Side-chain edits in a minibinder against an Rpb7-like protein

The target is an RNA polymerase Rpb7-like N-terminal domain-containing protein from Aconoidasida, possibly a single domain of it. Its site combines a largely hydrophobic strand surface with a charged patch on and beside a helix.

Target sequence: MYFVIEEWKNVIIKPSQLGPRYQQYIEDMLRNSVEGQCSVKYGYVICVIRIIHSEPGRVQDGTGMIVVKVKYQAIVFKPFKDEF

Starting minibinder, 89 residues: GRLITYASVERPGEGPRDVAKFEDDPEGGAYLSESERIDEAADETISTLRSGPLVDSVEILEESENVLRLRLRFGDSWIDITFRFRFEN

Modelled complex:
């Protein structure tokens, strides 16, 4: 069964990715992290529709990477399984 | 046989990407022919995606015996999803 979900995800990017393509980089990283993954809660993530909110990035101590918390909408398929 | 659905997704400026392989209701439609079960799966897919929130429209780009290709539009963007239906043992 197909559903549309809204969820939060932390996306990690390099400081060099803060340039003019920043938003596309966030979208690409999010898509690569969630699309095609299967979870018990949501089943298969078919595709991300859009990012509806991004929080300002924060520098992660120790690594210098930037953590961006995003809220996104996605289409998922949750299968029904027979019980034996 | 079991009806297996393969999904791939394409976005503007990008090539298609295989994202999922799944089986919905393995006992649903047990008395139907293979073509009838594919038709039901395709109809349910279209109906469910069209009734979902946050998608402005669903256009059928291709519908054949075992392939359904849809364009989902939202705002100024779109996503094409190709569903391929196969019976497997």
């Amino acid at each position: 069964m197909y559903f549309v979900i809204e969820e939060w995800k932390n996306v990690i990017i390099k400081p060099s990715q803060l340039g003019p393509r920043y938003q596309q980089y966030i979208e690409d990283m999010l898509r690569n992290s969630v699309e095609g993954q299967c979870s018990v809660k949501y089943g298969y993530v078919i595709c991300v529709i859009r990012i509806i909110h991004s929080e300002p990035g924060r520098v992660q101590d120790g690594t210098g990477m930037i953590v961006v918390k995003v809220k996104y909408q996605a289409i998922v398929f949750k299968p029904f399984k027979d019980e034996f | 046989g079991r009806l297996i659905t393969y999904a791939s997704v394409e976005r503007p400026g990008e090539g298609p990407r295989d994202v999922a392989k799944f089986e919905d209701d393995p006992e649903g439609g047990a008395y139907l022919s293979e073509s009838e079960r594919i038709d039901e799966a395709a109809d349910e897919t279209i109906s469910t995606l069209r009734s979902g929130p946050l998608v402005d429209s669903v256009e059928i780009l291709e519908e054949s015996e075992n392939v359904l290709r849809l364009r989902l539009r939202f705002g100024d963007s779109w996503i094409d999803i190709t569903f391929r239906f196969r019976f497997e043992n």

Initially, binder F22, L49 and F83 gather around target Y2, while binder R11, E14 and R17 form salt bridges with target R31 or E35. All structures and changes in binding described here are predicted, not measured. Each step edits the best design so far and is compared with it.

Step 1. The binder with F to Y at position 22 and L to V at position 72 is expected to bind far less avidly. Binder F22 lies against target Y2, Y44, I46 and F77, and binder L72 grazes target I75. The variant cannot be placed reliably. A hydroxyl may be unwelcome in this hydrophobic patch, or the smaller valine may loosen the binder's core.

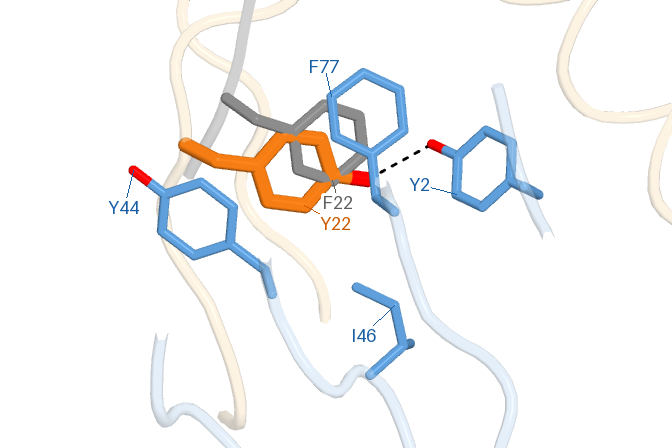
F to Y at position 22, with the old side chain gray, the new one orange and target Y2, Y44, I46 and F77 blue. The close-ups each come from a single predicted structure, whose polar contacts are dashed; only those that persist from model to model count as bonds in the text.

Step 2. With L to E at position 54, the predicted interaction is essentially unaffected. This loop residue still touches target V4 and Q73 and gains a backbone hydrogen bond to target R50. Its charge sits near target E6, however, and binder L49 leaves target Y2, so gains and losses may cancel. The edit is not kept.

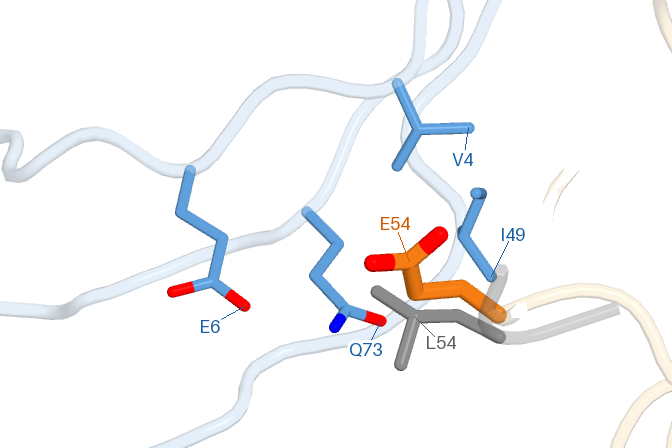
L to E at position 54, with target V4, E6, I49 and Q73.

Step 3. For V to Y at position 19 with F to I at position 22, the computed verdict is much weaker binding. Both original strand residues rest on target I46, and no dependable complex emerges without them. Crowding by tyrosine or loss of the flat phenyl ring could be responsible.

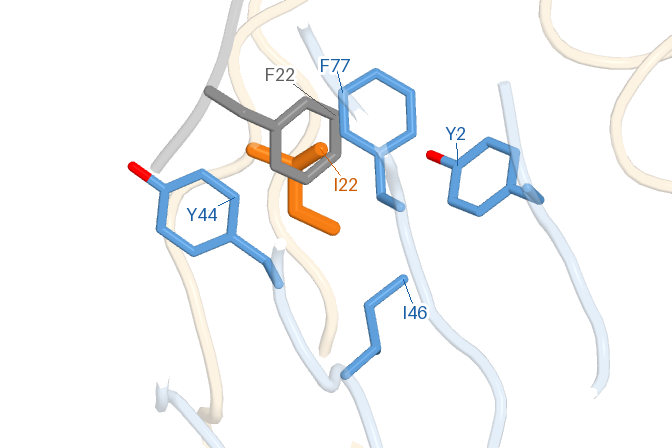
F to I at position 22, beside target Y2, Y44, I46 and F77.

Step 4. Following R to E at position 17, the binder is predicted to bind far less tightly. The arginine reaches from the second strand to form a salt bridge with target E35. The variant has no well-defined binding mode, plausibly because the charge reversal turns attraction into repulsion.

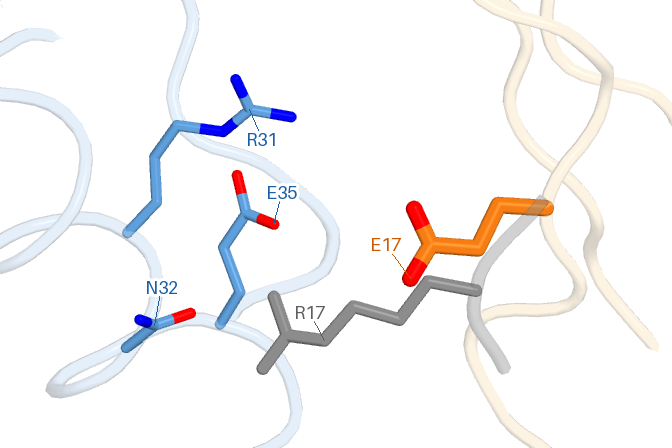
R to E at position 17, with target R31, N32 and E35.

Step 5. Introducing R to Y at position 17 and E to H at position 27 leaves modelled affinity about the same. Tyrosine lies against target E35 and hydrogen-bonds to it, apparently substituting for the salt bridge. Binder loop position 27 makes no lasting contact in either form. Neither edit is retained.

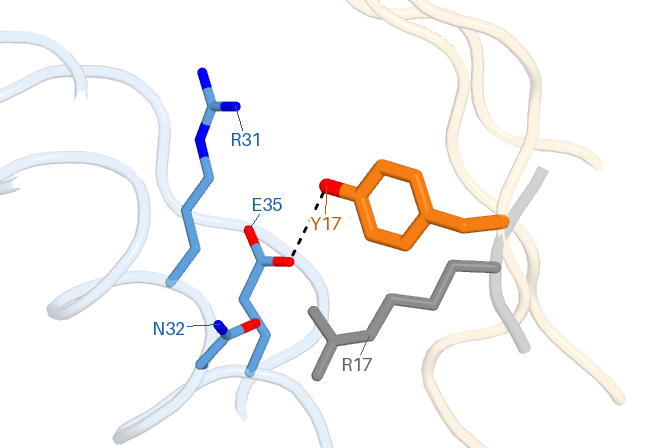
R to Y at position 17, near target R31, N32 and E35.

Step 6. If R to N at position 17 is combined with L to M at position 49, predicted binding goes down. Methionine preserves the binder helix's contacts with target Y2 and I75, whereas the short asparagine fails to engage target E35. That loss is the likelier cause, although the edits are not separated.

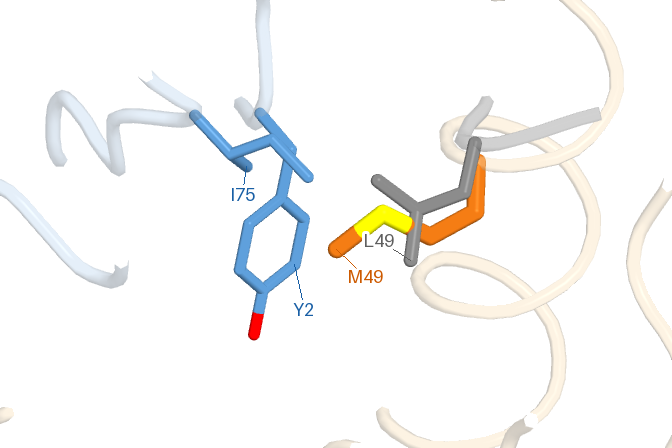
L to M at position 49, with target Y2 and I75.

Step 7. The binder with E to N at position 14 and F to W at position 22 is expected to bind much less avidly. No credible complex is obtained. Asparagine lacks the charge that pairs binder E14 with target R31, and tryptophan may be too bulky for the space phenylalanine occupies.

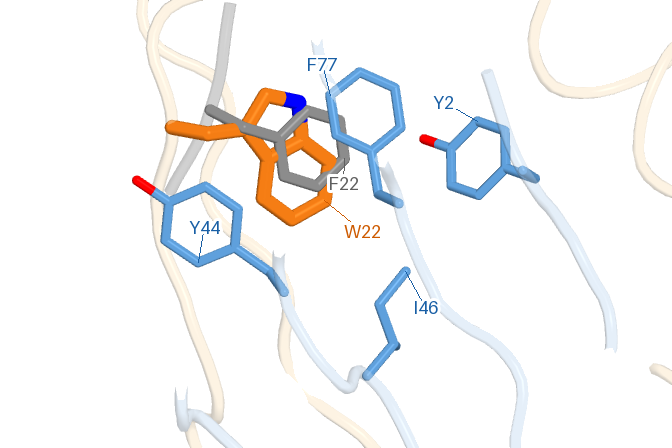
F to W at position 22, among target Y2, Y44, I46 and F77.

Step 8. With R to Y at position 11 and E to W at position 14, the modelled interaction suffers greatly. The original loop forms salt bridges with target E35 and R31 and a hydrogen bond to the backbone of target V48. The variant's placement is uncertain, perhaps because neutral aromatic rings cannot sustain this network.

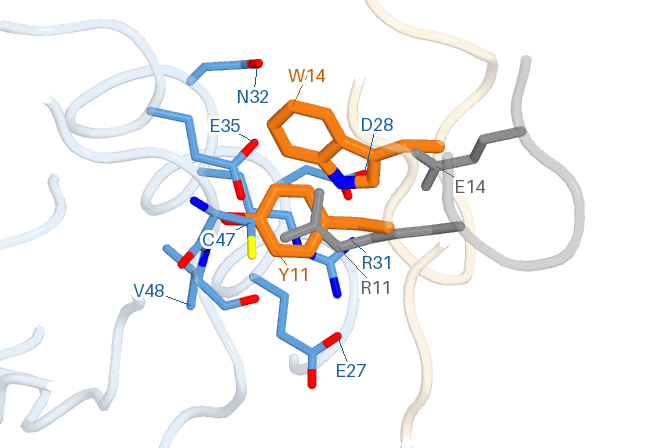
R to Y at position 11 and E to W at position 14, overlaid on the earlier pose near target D28, R31, E35 and V48.

Step 9. For F to V at position 22 with D to V at position 24, the computed verdict is far poorer binding. Both original residues touch target F77, and the variant finds no convincing position. Valine may be too short to span the patch that binder F22 covers, though either edit could contribute.

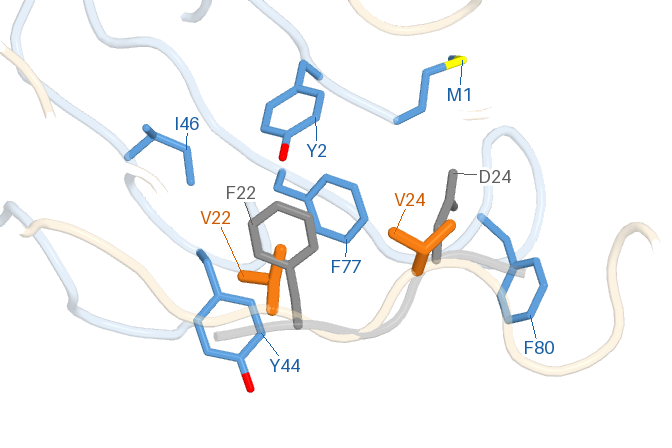
F to V at position 22 and D to V at position 24, with target Y2, Y44, F77 and F80.

Step 10. Following G to L at position 52 and F to L at position 74, the binder is predicted to bind more tightly. Where glycine makes no steady contact, binder L52 extends from its loop onto target Y2, F3, V4 and I75. Binder position 74 still touches target I49, so the newly covered hydrophobic surface is the likelier, though unproven, explanation. Elsewhere, binder A20 and K21 engage target Y44. Both edits are carried forward.

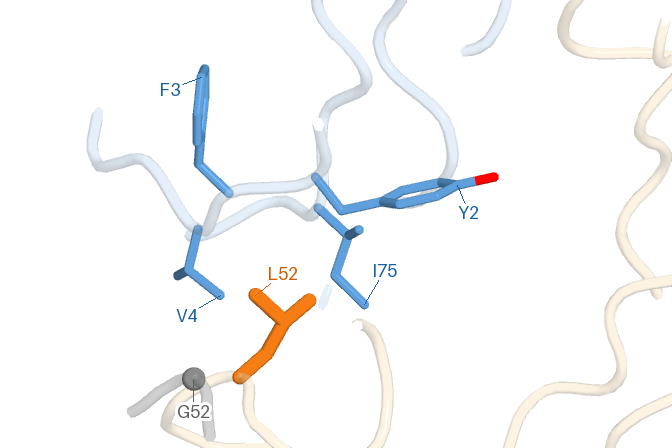
G to L at position 52, with target Y2, F3, V4 and I75.

Step 11. Introducing A to K at position 20 and L to F at position 49 lowers modelled affinity. Lysine still meets target Y44, and phenylalanine adds contact with target I75. However, binder K21 loses its backbone hydrogen bond to target Y44, and binder D24 and T45 part from target F77 and Y2, respectively. The larger side chains may displace their neighbours.

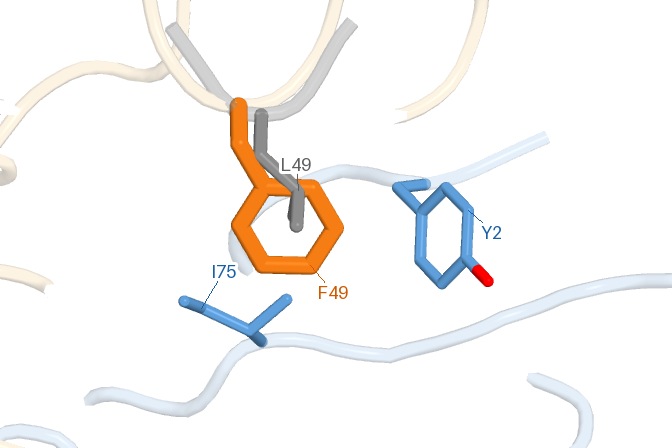
L to F at position 49, beside target Y2 and I75.

Step 12. If the edit is A to L at position 20, predicted binding falls. Alanine sits against target Y44, whereas leucine only brushes it, and the backbone hydrogen bond from binder K21 again disappears. A small residue probably lets this strand approach more closely.

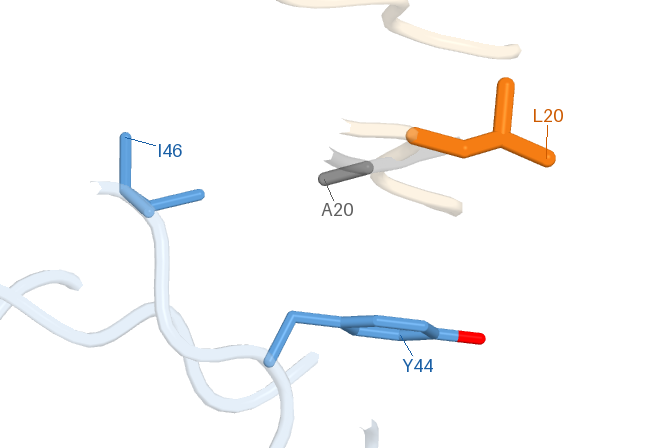
A to L at position 20, with target Y44 and I46.

Step 13. The binder with F to V at position 83 is expected to bind about as avidly as the best design so far. This strand position loses its contact with target Y2, which suggests that the contact contributes little. The edit is not adopted.

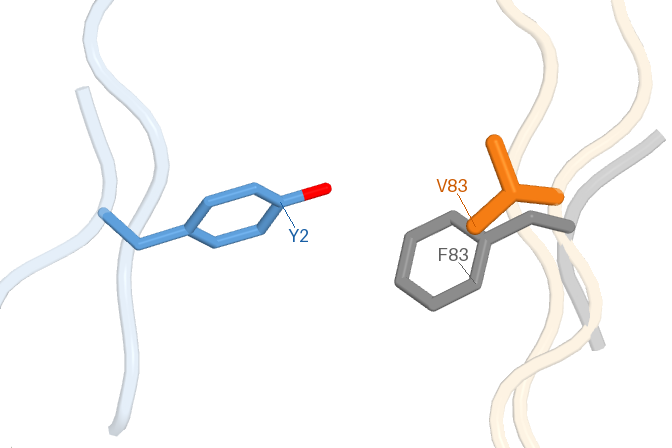
F to V at position 83, with target Y2.

Step 14. With L to S at position 52 and L to F at position 54, the predicted interaction suffers severely. Serine retains only target V4 from the patch covered by binder L52. Phenylalanine touches target V4, E6 and Q73, and its backbone bonds to target R50. Lost hydrophobic coverage plausibly dominates, but a cost from phenylalanine cannot be excluded.

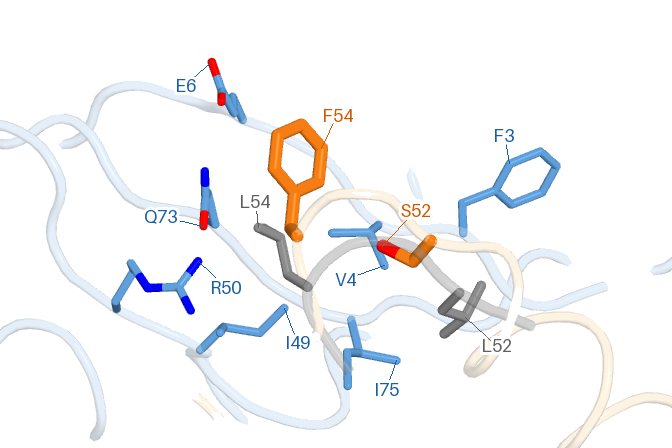
L to S at position 52 and L to F at position 54, with target F3, V4, E6, R50, Q73 and I75.

Step 15. For L to E at position 54, now alongside binder L52 and L74, the computed verdict is improved binding. The residue trades target I49 and Q73 for target V4 and a backbone hydrogen bond to target R50, while binder L49 regains target I75. Unlike in step 2, no close approach to target E6 appears, which may explain the different outcome. The edit is carried forward.

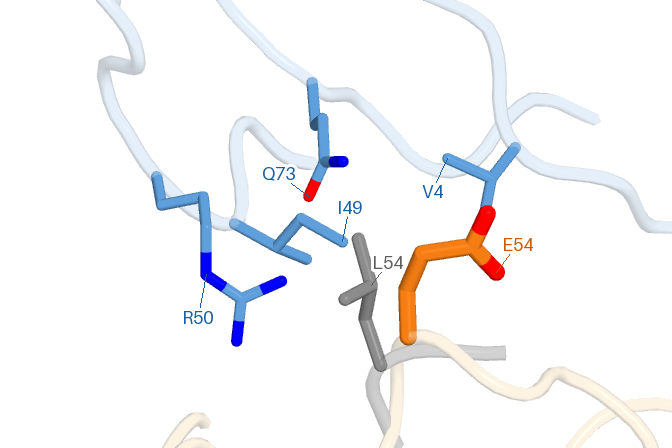
L to E at position 54, with target V4, I49, R50 and Q73.

Step 16. Following V to R at position 19 and F to A at position 83, the binder is predicted to bind much less tightly. Position 19 leaves target I46 to pair with target E35, while binder R17 loses that salt bridge and binder E54 its bond to target R50. Alanine does not reach target Y2, but a similar loss is tolerated in step 13, so the arginine is the stronger suspect.

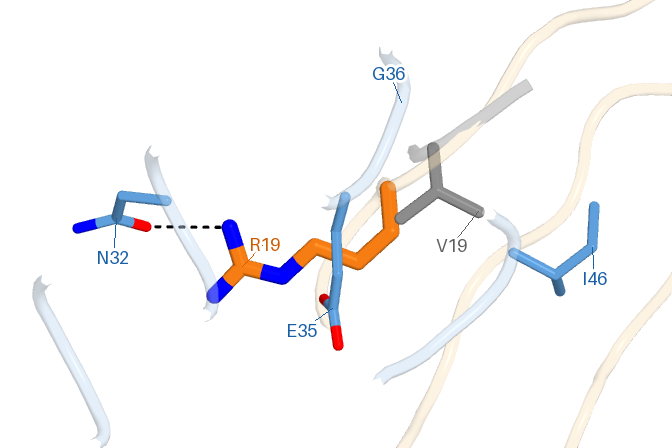
V to R at position 19, with target N32, E35, G36 and I46.

Step 17. Introducing R to M at position 11 reduces modelled affinity. Methionine still lies along target R31 but gives up the salt bridge to target E35 and the hydrogen bond to the backbone of target V48. Binder E14 also loses its salt bridge. These polar links apparently outweigh any repulsion between binder R11 and target R31.

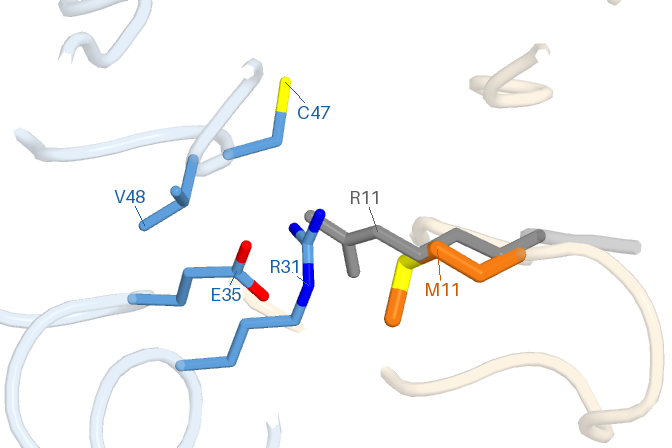
R to M at position 11, with target R31, E35, C47 and V48.

Step 18. If the edit is L to R at position 49, predicted binding drops sharply. Leucine nestles against target Y2 and I75, and the variant cannot be positioned with confidence. Burying a long, charged side chain on this nonpolar surface is probably costly.

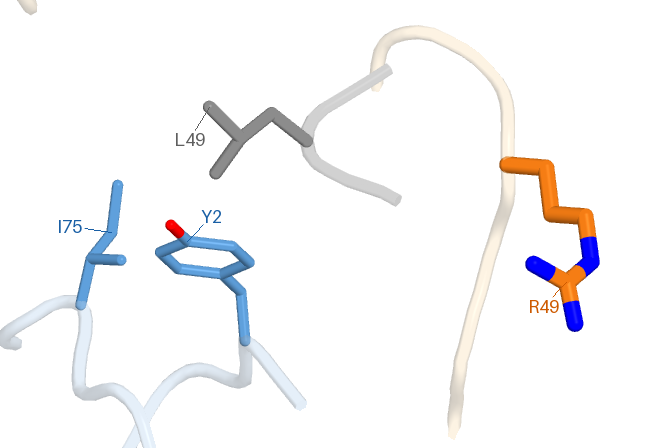
L to R at position 49, overlaid on the earlier pose beside target Y2 and I75.

Step 19. The binder with A to V at position 7 and T to S at position 48 is expected to bind more avidly. Serine keeps threonine's contact with target Y2 and adds a hydrogen bond to its backbone. Valine, in the first strand, just reaches target I46, where alanine has no steady contact. Either edit may help, and both are kept.

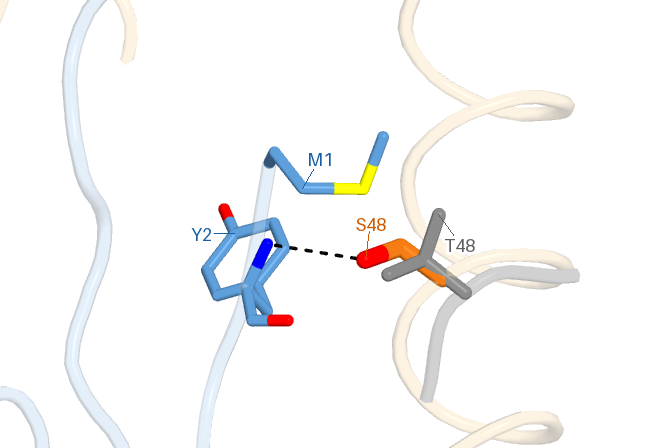
T to S at position 48, with target M1 and Y2.

The best design overall comes from step 19. It carries V7, S48, L52, E54 and L74 and is predicted to bind far better than the starting design.

Final sequence: GRLITYVSVERPGEGPRDVAKFEDDPEGGAYLSESERIDEAADETISSLRSLPEVDSVEILEESENVLRLRLRLGDSWIDITFRFRFEN

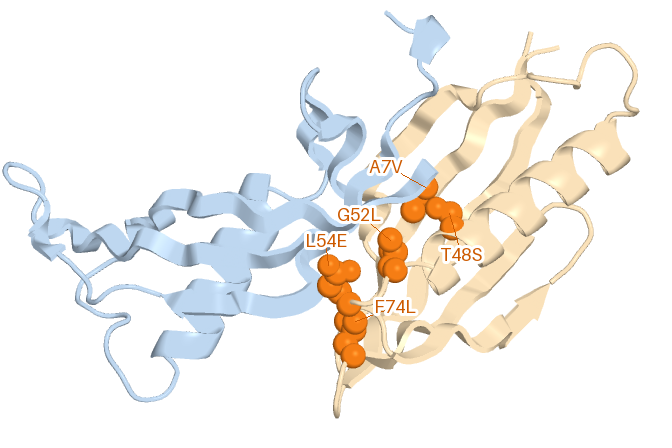
The final complex, with the target pale blue, the binder pale orange and side chains that differ from the start as orange spheres.

The predictions favor hydrophobic coverage of the target's strands: binder L52 on target F3, V4 and I75, binder L49 on target Y2 and I75, binder V19 on target I46, and binder F22 on target Y44 and F77. Every replacement of binder F22 fares badly, although each comes with another edit. At the charged patch, they favor binder R11 and a long side chain at position 17 that can bond to target E35, either arginine or tyrosine. Hydrogen bonds involving backbone atoms, from binder S48 to target Y2 and from binder E54 to target R50, accompany further gains, with the benefit of E54 depending on its surroundings. The binder features to avoid are negative charge at position 17, bulk at position 20, arginine at position 49 and probably at 19, and probably a small polar residue at position 52.